# Mutating a nanobody against a bacterial isomerase

The starting design is a 124-residue nanobody, modelled against 5-carboxymethyl-2-hydroxymuconate Delta-isomerase from Gammaproteobacteria. All structures and outcomes here come from computation, and none from experiment.

Target sequence: MPHCIIEYSKTVELSPSRLVEAVHQAVLETALFDASHIKTRAMAYEHYQLADNSKEFIHVTVRLHSGRTIQQKQQLTAMILQSLENLSLTKITITVEAVDIDSNSYAKLVIV

Starting nanobody: QVQLQESGGGLVQPGGSLRLSCAASGFTFSDYAMSWVRQAPGEGREWVSDIPGRRGMPFYADSVKGRFTIARDNVKNTLYLLMDSLKSDDTAVYYCARVRIGHDTDEDNPYDHWGQGTQVTVSS

Predicted complex (target, then binder):
């Protein structure tokens, strides 16, 4: 943990690899996580509807183990939002959330 | 062994200034986010400010924003809190705390090491 999941409108004028890198680096710079544990991925949506003047969206969900303070989670979401703001996109809604998982039911296996 | 040692507390009049220091040893200081947390008499602990390890913005509680400045010197392994325009409500023991780097598979505690604290008293 964490898992950083990026959902975005397919038509956004930004390469997916730049989007993934911007989020990944922001999460790393929080110093909340070990670099080797951060997992970041993006999925494009072809079909969506937005209720505002935005034509595009980016939504980032960071799933993390419970036990962080609200301030640590606010810092995490703020740093990701700032990193995405620095990409100078227009007519876009960007949202970021932190979601605690149930750590007692989390399982991991690494196959080498 | 991880050690955090605060200094710079004392008695000061309202409107005064103090600079707190936290000397860190026994770990790679720049790898960790750091916090100031305070505790007033008879109260719970109150978060004051966070600063990331190498880059990023410091964060402040609303009660201290514009009056307090957190800083770090990664060469000297020292965390600072510059306190200006002190008020009686700022009277507390101030603690330096190291933010825990998250475990891969288990729940996290928010902090893994604390200093002993330094007393700040704002009184006329």
């Amino acid at each position: 943990m964490p898992h950083c999941i990026i959902e975005y409108s397919k038509t956004v004028e930004l390469s997916p690899s730049r989007l993934v890198e911007a989020v990944h680096q922001a999460v790393l710079e929080t110093a909340l996580f070990d670099a080797s544990h951060i997992k970041t991925r993006a999925m494009a949506y072809e079909h969506y509807q937005l209720a505002d003047n935005s034509k595009e969206f980016i939504h980032v969900t960071v799933r993390l183990h419970s036990g962080r303070t609200i301030q640590q989670k606010q810092q995490l979401t703020a740093m990701i939002l700032q990193s995405l703001e620095n990409l100078s996109l227009t007519k876009i809604t960007i949202t970021v959330e932190a979601v605690d998982i149930d750590s007692n039911s989390y399982a991991k296996l690494v196959i080498v | 062994q991880v050690q955090l040692q605060e200094s710079g507390g004392g008695l000061v009049q309202p409107g005064g200034s103090l600079r707190l220091s936290c000397a860190a040893s026994g770990f790679t200081f720049s790898d960790y986010a750091m916090s100031w947390v305070r505790q007033a008499p008879g109260e719970g602990r109150e978060w004051v400010s966070d600063i990331p390890g190498r880059r990023g913005m410091p964060f402040y509680a609303d009660s201290v924003k514009g009056r307090f400045t957190i800083a770090r010197d990664n060469v000297k392994n020292t965390l600072y809190l510059l306190m200006d325009s002190l008020k009686s409500d700022d009277t507390a023991v101030y603690y330096c705390a190291r933010v825990r780097i998250g475990h891969d598979t288990d729940e996290d505690n928010p902090y893994d090491h604390w200093g002993q604290g330094t007393q700040v008293t704002v009184s006329s």

Residues are numbered sequentially along each chain, without an antibody numbering scheme.

The nanobody sits on the target mainly through two loops. In CDR2, its Pro52, Arg55 and Phe59 rest against target Met79, Glu29 and Gln74, respectively, while framework Trp47 meets target Gln71. In CDR3, binder Ile101 lies against target Phe33 and Asp34, and binder Asp104 forms a salt bridge with target Lys108. The backbones of binder Arg100, Gly102 and Pro110 hydrogen-bond to target Arg68, Leu32 and Gln72, in that order.

Each mutant is built on the working design, the best so far, and compared with it.

1. Computationally, the binder carrying Ile101Val binds less well than the starting design. Isoleucine lies against target Phe33 and Asp34, whereas the valine mutant cannot be placed reliably. Valine keeps the branching but is one carbon shorter, so it may not reach far enough.

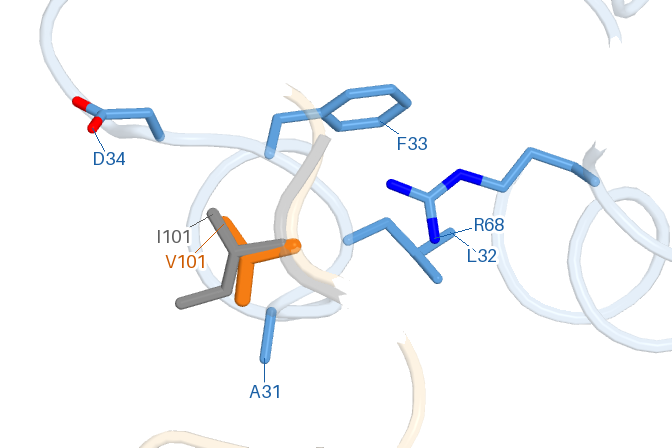
Ile101Val, with the old side chain in gray, the new one in orange, and target residues including Phe33 and Asp34 in blue. The close-ups each come from a single predicted structure, whose polar contacts are dashed; the text goes by what most predictions agree on, which may be fewer bonds.

2. Under Asp108Gln and Pro110Gln, the interface is predicted to become neither stronger nor weaker. Binder position 108 has no consistent contact either way. At 110, glutamine keeps proline's partners, target Thr69 and Gln72, and adds hydrogen bonds to target Gly67 and Arg68. New polar bonds may only repay the cost of displacing water. Neither mutation is kept.

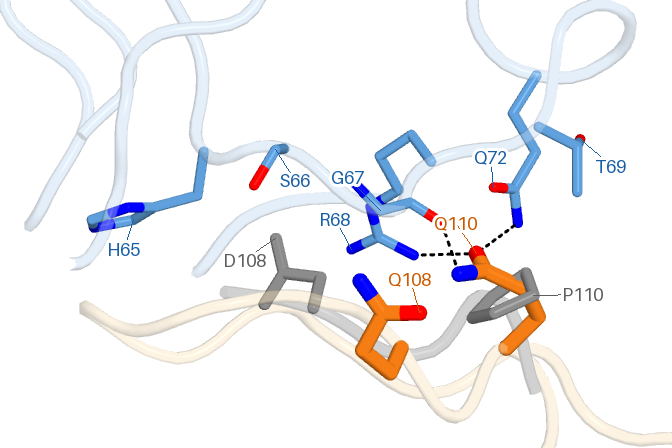
Asp108Gln and Pro110Gln beside target His65 through Thr69 and Gln72.

3. Here's the deal with the Thr105Leu and Asp106Arg mutant: it is predicted to bind far worse. The original residues only graze target His65 and Ser103, respectively, and the mutant finds no convincing position. Larger side chains or the reversed charge could disturb the loop, but neither mutation can be blamed alone.

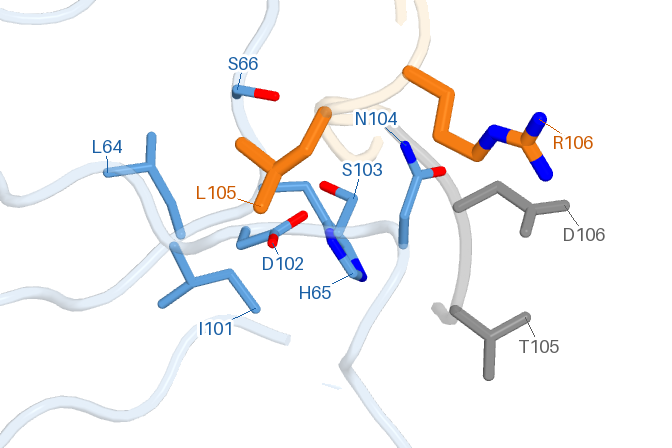
Thr105Leu and Asp106Arg laid onto the earlier design's pose, near target His65, Ser66 and Ser103.

4. The binder with Tyr111His falls far short of the working design in predicted binding. Tyrosine only brushes target Gln72, yet with histidine the whole placement becomes uncertain. That contact hardly explains the loss, so perhaps the larger ring supports the shape of CDR3.

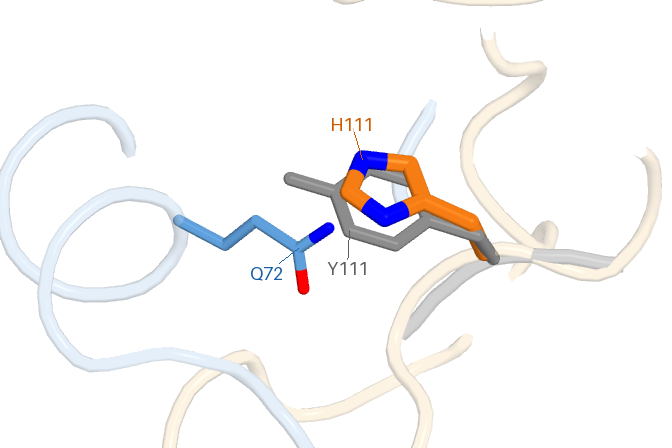
Tyr111His laid onto the earlier design's pose, beside target Gln72.

5. With Asp106Gly in place, the modelled binder appears to outbind the working design. Aspartate only skims target Ser103, while glycine's backbone hydrogen-bonds to target His65. Binder Glu107 gains a hydrogen bond to target Ser66, though binder Asp104 loses one to target Met1. Glycine's flexibility may help this stretch of loop settle. The mutation is carried forward.

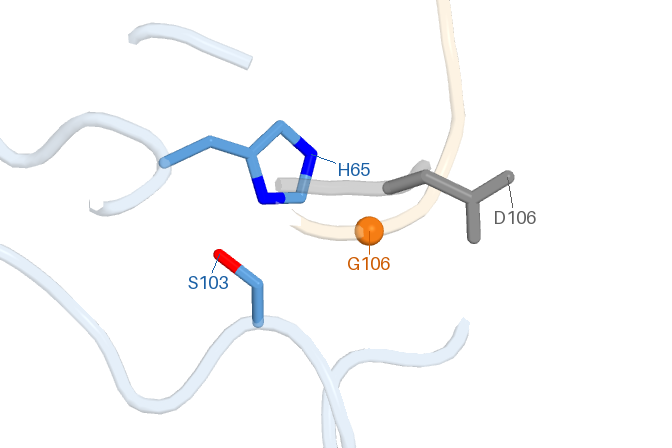
Asp106Gly with target His65 and Ser103.

6. What is modelled here is Ile101Leu, and it appears to impair binding. Leucine keeps the contact with target Phe33 but loses target Asp34. The two side chains are the same size and differ in where they branch, which suggests that shape matters here as well as hydrophobicity.

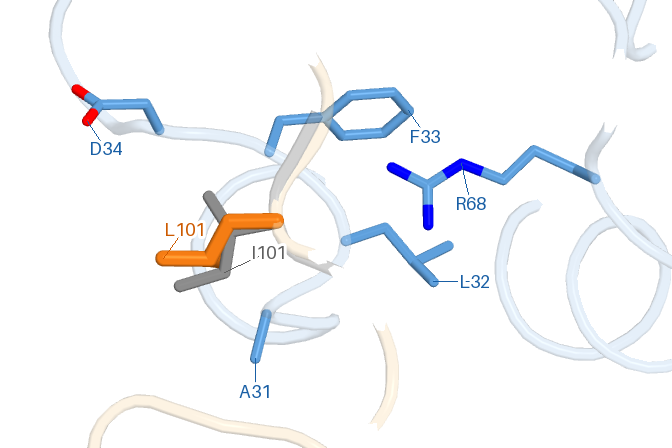
Ile101Leu near target Leu32, Phe33 and Asp34.

7. Computationally, the binder carrying Gly106His and Tyr111Ser compares very unfavorably with the working design. Glycine bonds to target His65 and tyrosine lightly meets target Thr69 and Gln72, but the mutant has no dependable fit. Mutant 4 suggests that losing the tyrosine could be enough, though histidine may contribute.

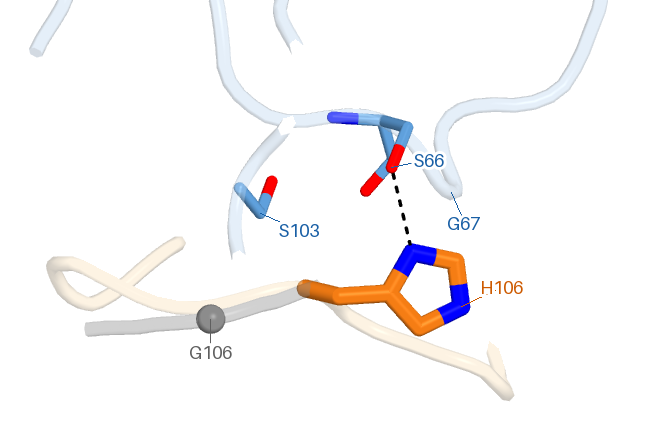
Gly106His near target Ser66, Gly67 and Ser103.

8. Under Asn109Asp, the predicted strength of the interface stays about the same. Both residues make only glancing contact with target Gly67, so the added negative charge probably has little to interact with. The working design keeps asparagine.

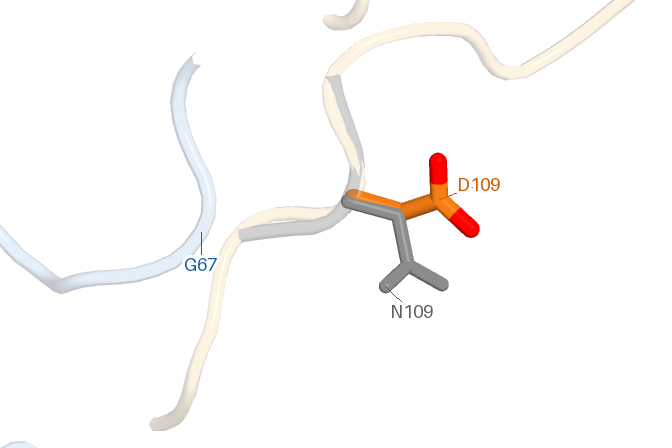
Asn109Asp beside target Gly67.

9. The story with Ile101Arg is that predicted binding gets worse. Isoleucine's fit against target Phe33 and Asp34 gives way to an uncertain placement. Arginine could in principle pair with that aspartate, but a long, charged side chain seems a poor substitute for a compact nonpolar one.

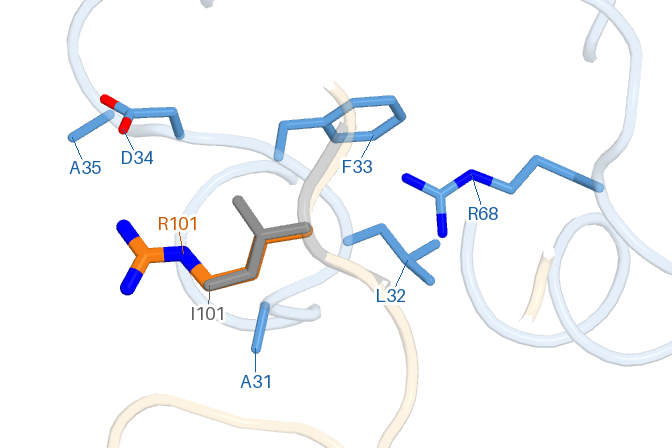
Ile101Arg near target Phe33, Asp34 and Arg68.

10. The binder with Tyr32Arg and Gly102Ala is predicted to underperform the working design. Binder position 32, in CDR1, only grazes target Ala31 either way. Alanine keeps glycine's backbone bond to target Leu32 and adds contact with target Phe33, while binder Asp108 stops resting on target Arg68. The methyl group might shift the loop, but the two mutations' effects cannot be separated.

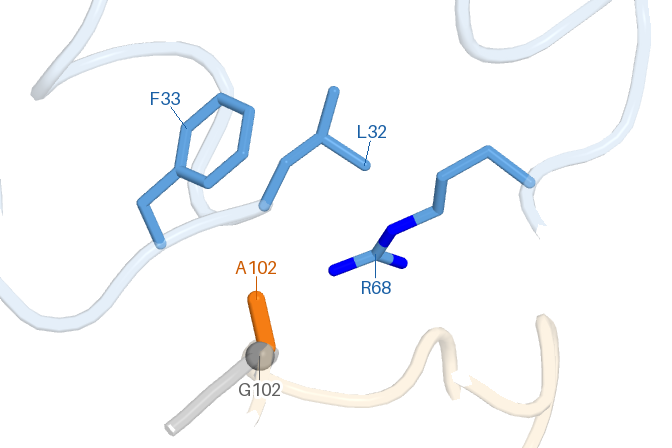
Gly102Ala with target Leu32, Phe33 and Arg68.

11. With Arg55Lys in place, the binder appears to match the working design in predicted binding. Lysine still lies against target Glu29 but lacks arginine's salt bridge to it. A long, positive side chain nearby may be sufficient. Arginine stays.

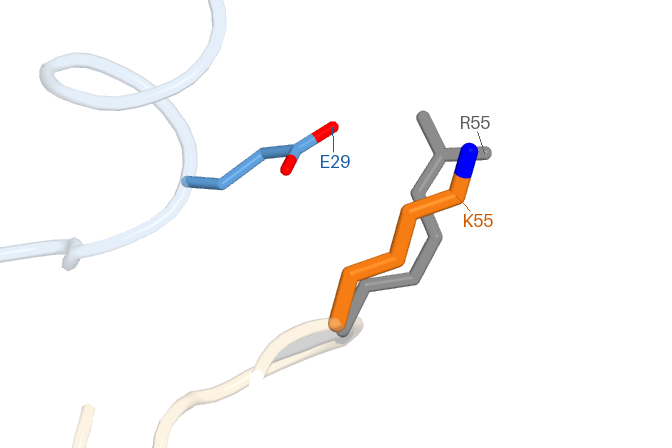
Arg55Lys beside target Glu29.

12. Modelled together, Asp50Thr and Pro110Asn appear to impair binding severely. Aspartate lightly contacts target Gln72 and Gln75, while proline rests on target Thr69 and bonds through its backbone to target Gln72. The mutant cannot be positioned with confidence. Proline is replaced without net loss in mutant 2, so losing its ring is not a sufficient explanation.

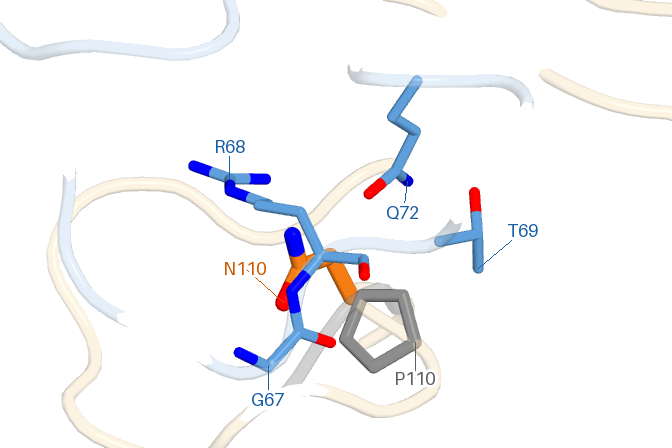
Pro110Asn laid onto the earlier design's pose, near target Arg68, Thr69 and Gln72.

13. Computationally, the binder carrying Tyr111Gln binds far less well than the working design. Tyrosine makes only faint contact with target Thr69 and Gln72, yet replacing it again leaves no reliable placement. This strengthens the inference that it supports the nanobody's own loop.

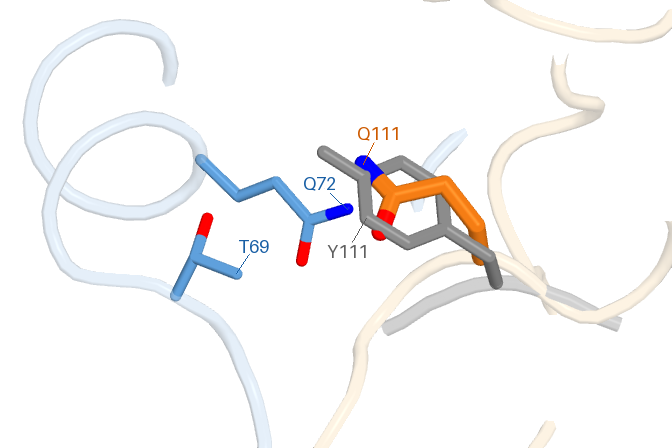
Tyr111Gln laid onto the earlier design's pose, near target Thr69 and Gln72.

14. Under Gly106Asp and Asp108Asn, the interface is expected to be about as strong as before. Both positions keep their backbone bonds, to target His65 and Ser66. Asparagine gives up the salt bridge to target Arg68, while binder Asp104 regains hydrogen bonding to target Met1. Glycine is evidently not required for the His65 bond in this setting. Neither mutation is kept.

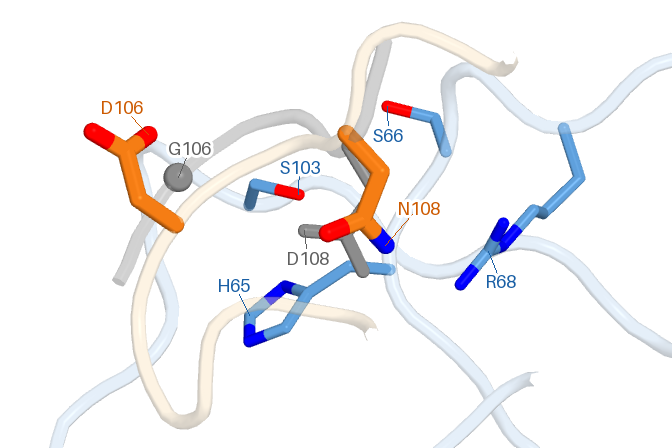
Gly106Asp and Asp108Asn with target His65, Ser66, Arg68 and Ser103.

15. Here's the deal with the Pro52Met and Glu107Gln mutant: it is predicted to bind far better. Proline only skims the surface in the working design, whereas methionine settles against target Thr30, Leu32, Gln75 and Met79. Binder Asp50 gains a hydrogen bond to target Gln75, and binder Met57 meets target Met79. Glutamine loses glutamate's bond to target Ser66. Methionine's flexible, nonpolar reach is a plausible cause, but neither mutation is tested alone. Both are carried forward.

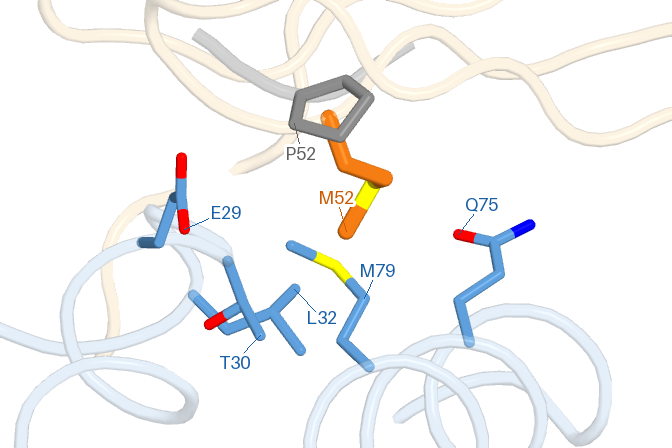
Pro52Met among target Thr30, Leu32, Gln75 and Met79.

16. The binder with Arg55Asn and Phe59Tyr trails the working design in predicted binding. The short, neutral asparagine loses the salt bridge to target Glu29. Phenylalanine covers target Gln75, Ala78 and Met79, but tyrosine keeps only Gln75, perhaps because its hydroxyl suits the nonpolar patch poorly. Either change could be responsible.

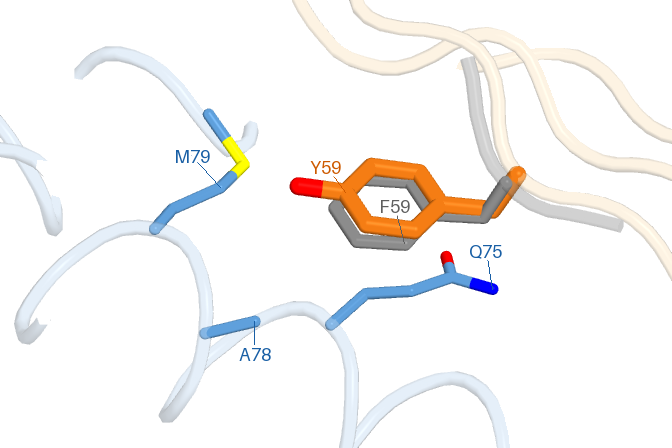
Phe59Tyr with target Gln75, Ala78 and Met79.

17. With Phe59Asn in place, the modelled binder appears to fall far behind the working design. Asparagine contacts target Gln75 but loses target Ala78 and Met79, and binder Met52 also loses its contact with Met79. The large nonpolar ring probably helps seat CDR2 against this helix.

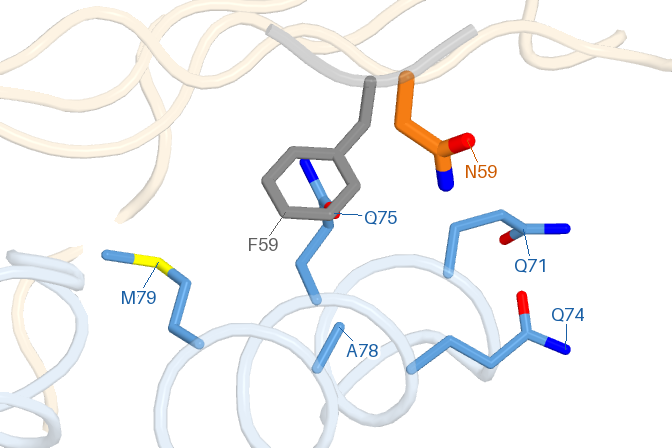
Phe59Asn near target Gln75, Ala78 and Met79.

18. What is modelled here is Gly106Asp with Asp108Glu, and binding appears largely unaffected. Binder position 106 loses its backbone bond to target His65, and position 108 loses its hold on target Ser66 and Arg68, salt bridge included. The contacts do not explain why this costs so little. Neither mutation is kept.

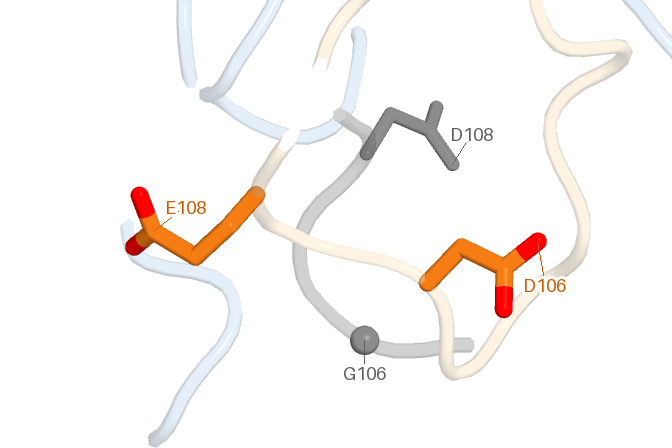
Gly106Asp and Asp108Glu, with the old binder laid onto the new pose and no target residue close enough to draw.

19. Computationally, the binder carrying Arg100Glu binds better than the working design. Both residues hydrogen-bond to target Arg68 through their backbone, so the contacts show no clear cause. Swapping a positive charge for a negative one near that arginine may improve the electrostatics, even without a salt bridge. The mutation is kept.

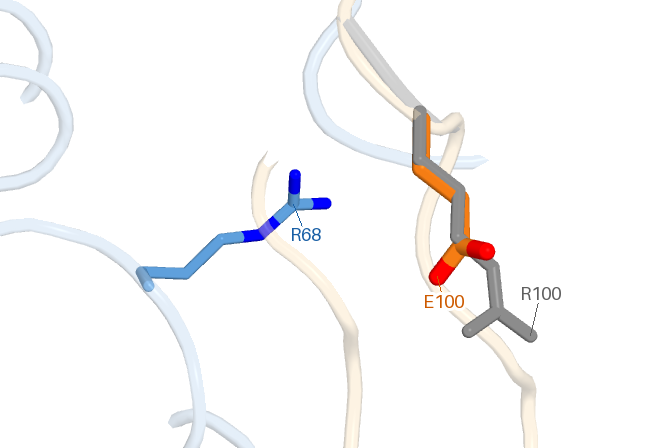
Arg100Glu beside target Arg68.

The highest-ranked design carries Pro52Met, Arg100Glu, Asp106Gly and Glu107Gln. It is predicted to bind far better than the start, and its interface is modelled with confidence.

Final nanobody: QVQLQESGGGLVQPGGSLRLSCAASGFTFSDYAMSWVRQAPGEGREWVSDIMGRRGMPFYADSVKGRFTIARDNVKNTLYLLMDSLKSDDTAVYYCARVEIGHDTGQDNPYDHWGQGTQVTVSS

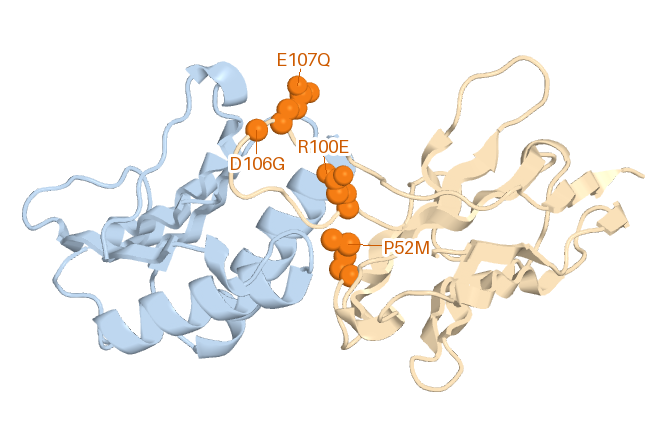
The final complex, with the target in pale blue, the binder in pale orange and the side chains that differ from the start as orange spheres.

So what does this target want from a binder? In CDR2, the predictions favor substantial nonpolar side chains around target Met79: binder Phe59, Met57 and Met52, the last assessed only together with Gln107. Beside them, binder Asp50 bonds to target Gln75, and either arginine or lysine at binder position 55 suits target Glu29.

In CDR3, they favor isoleucine at 101 against target Phe33 and Asp34, glutamate over arginine at 100, and tyrosine at 111 despite its scant contact. Much of this loop's modelled grip comes from backbone hydrogen bonds at binder positions 100, 102, 104, 106, 108 and 110, alongside the salt bridge from binder Asp104 to target Lys108. Glycine is preferred at 106, although aspartate does about as well when 108 also changes to asparagine or glutamate.

The predictions argue against reshaping or charging binder position 101, putting a small polar residue at 59, replacing Tyr111, or adding bulk at 105 and 106 together. They also give no reason to chase extra polar contacts for their own sake, since binder positions 108 to 110 can gain or lose them with little net change.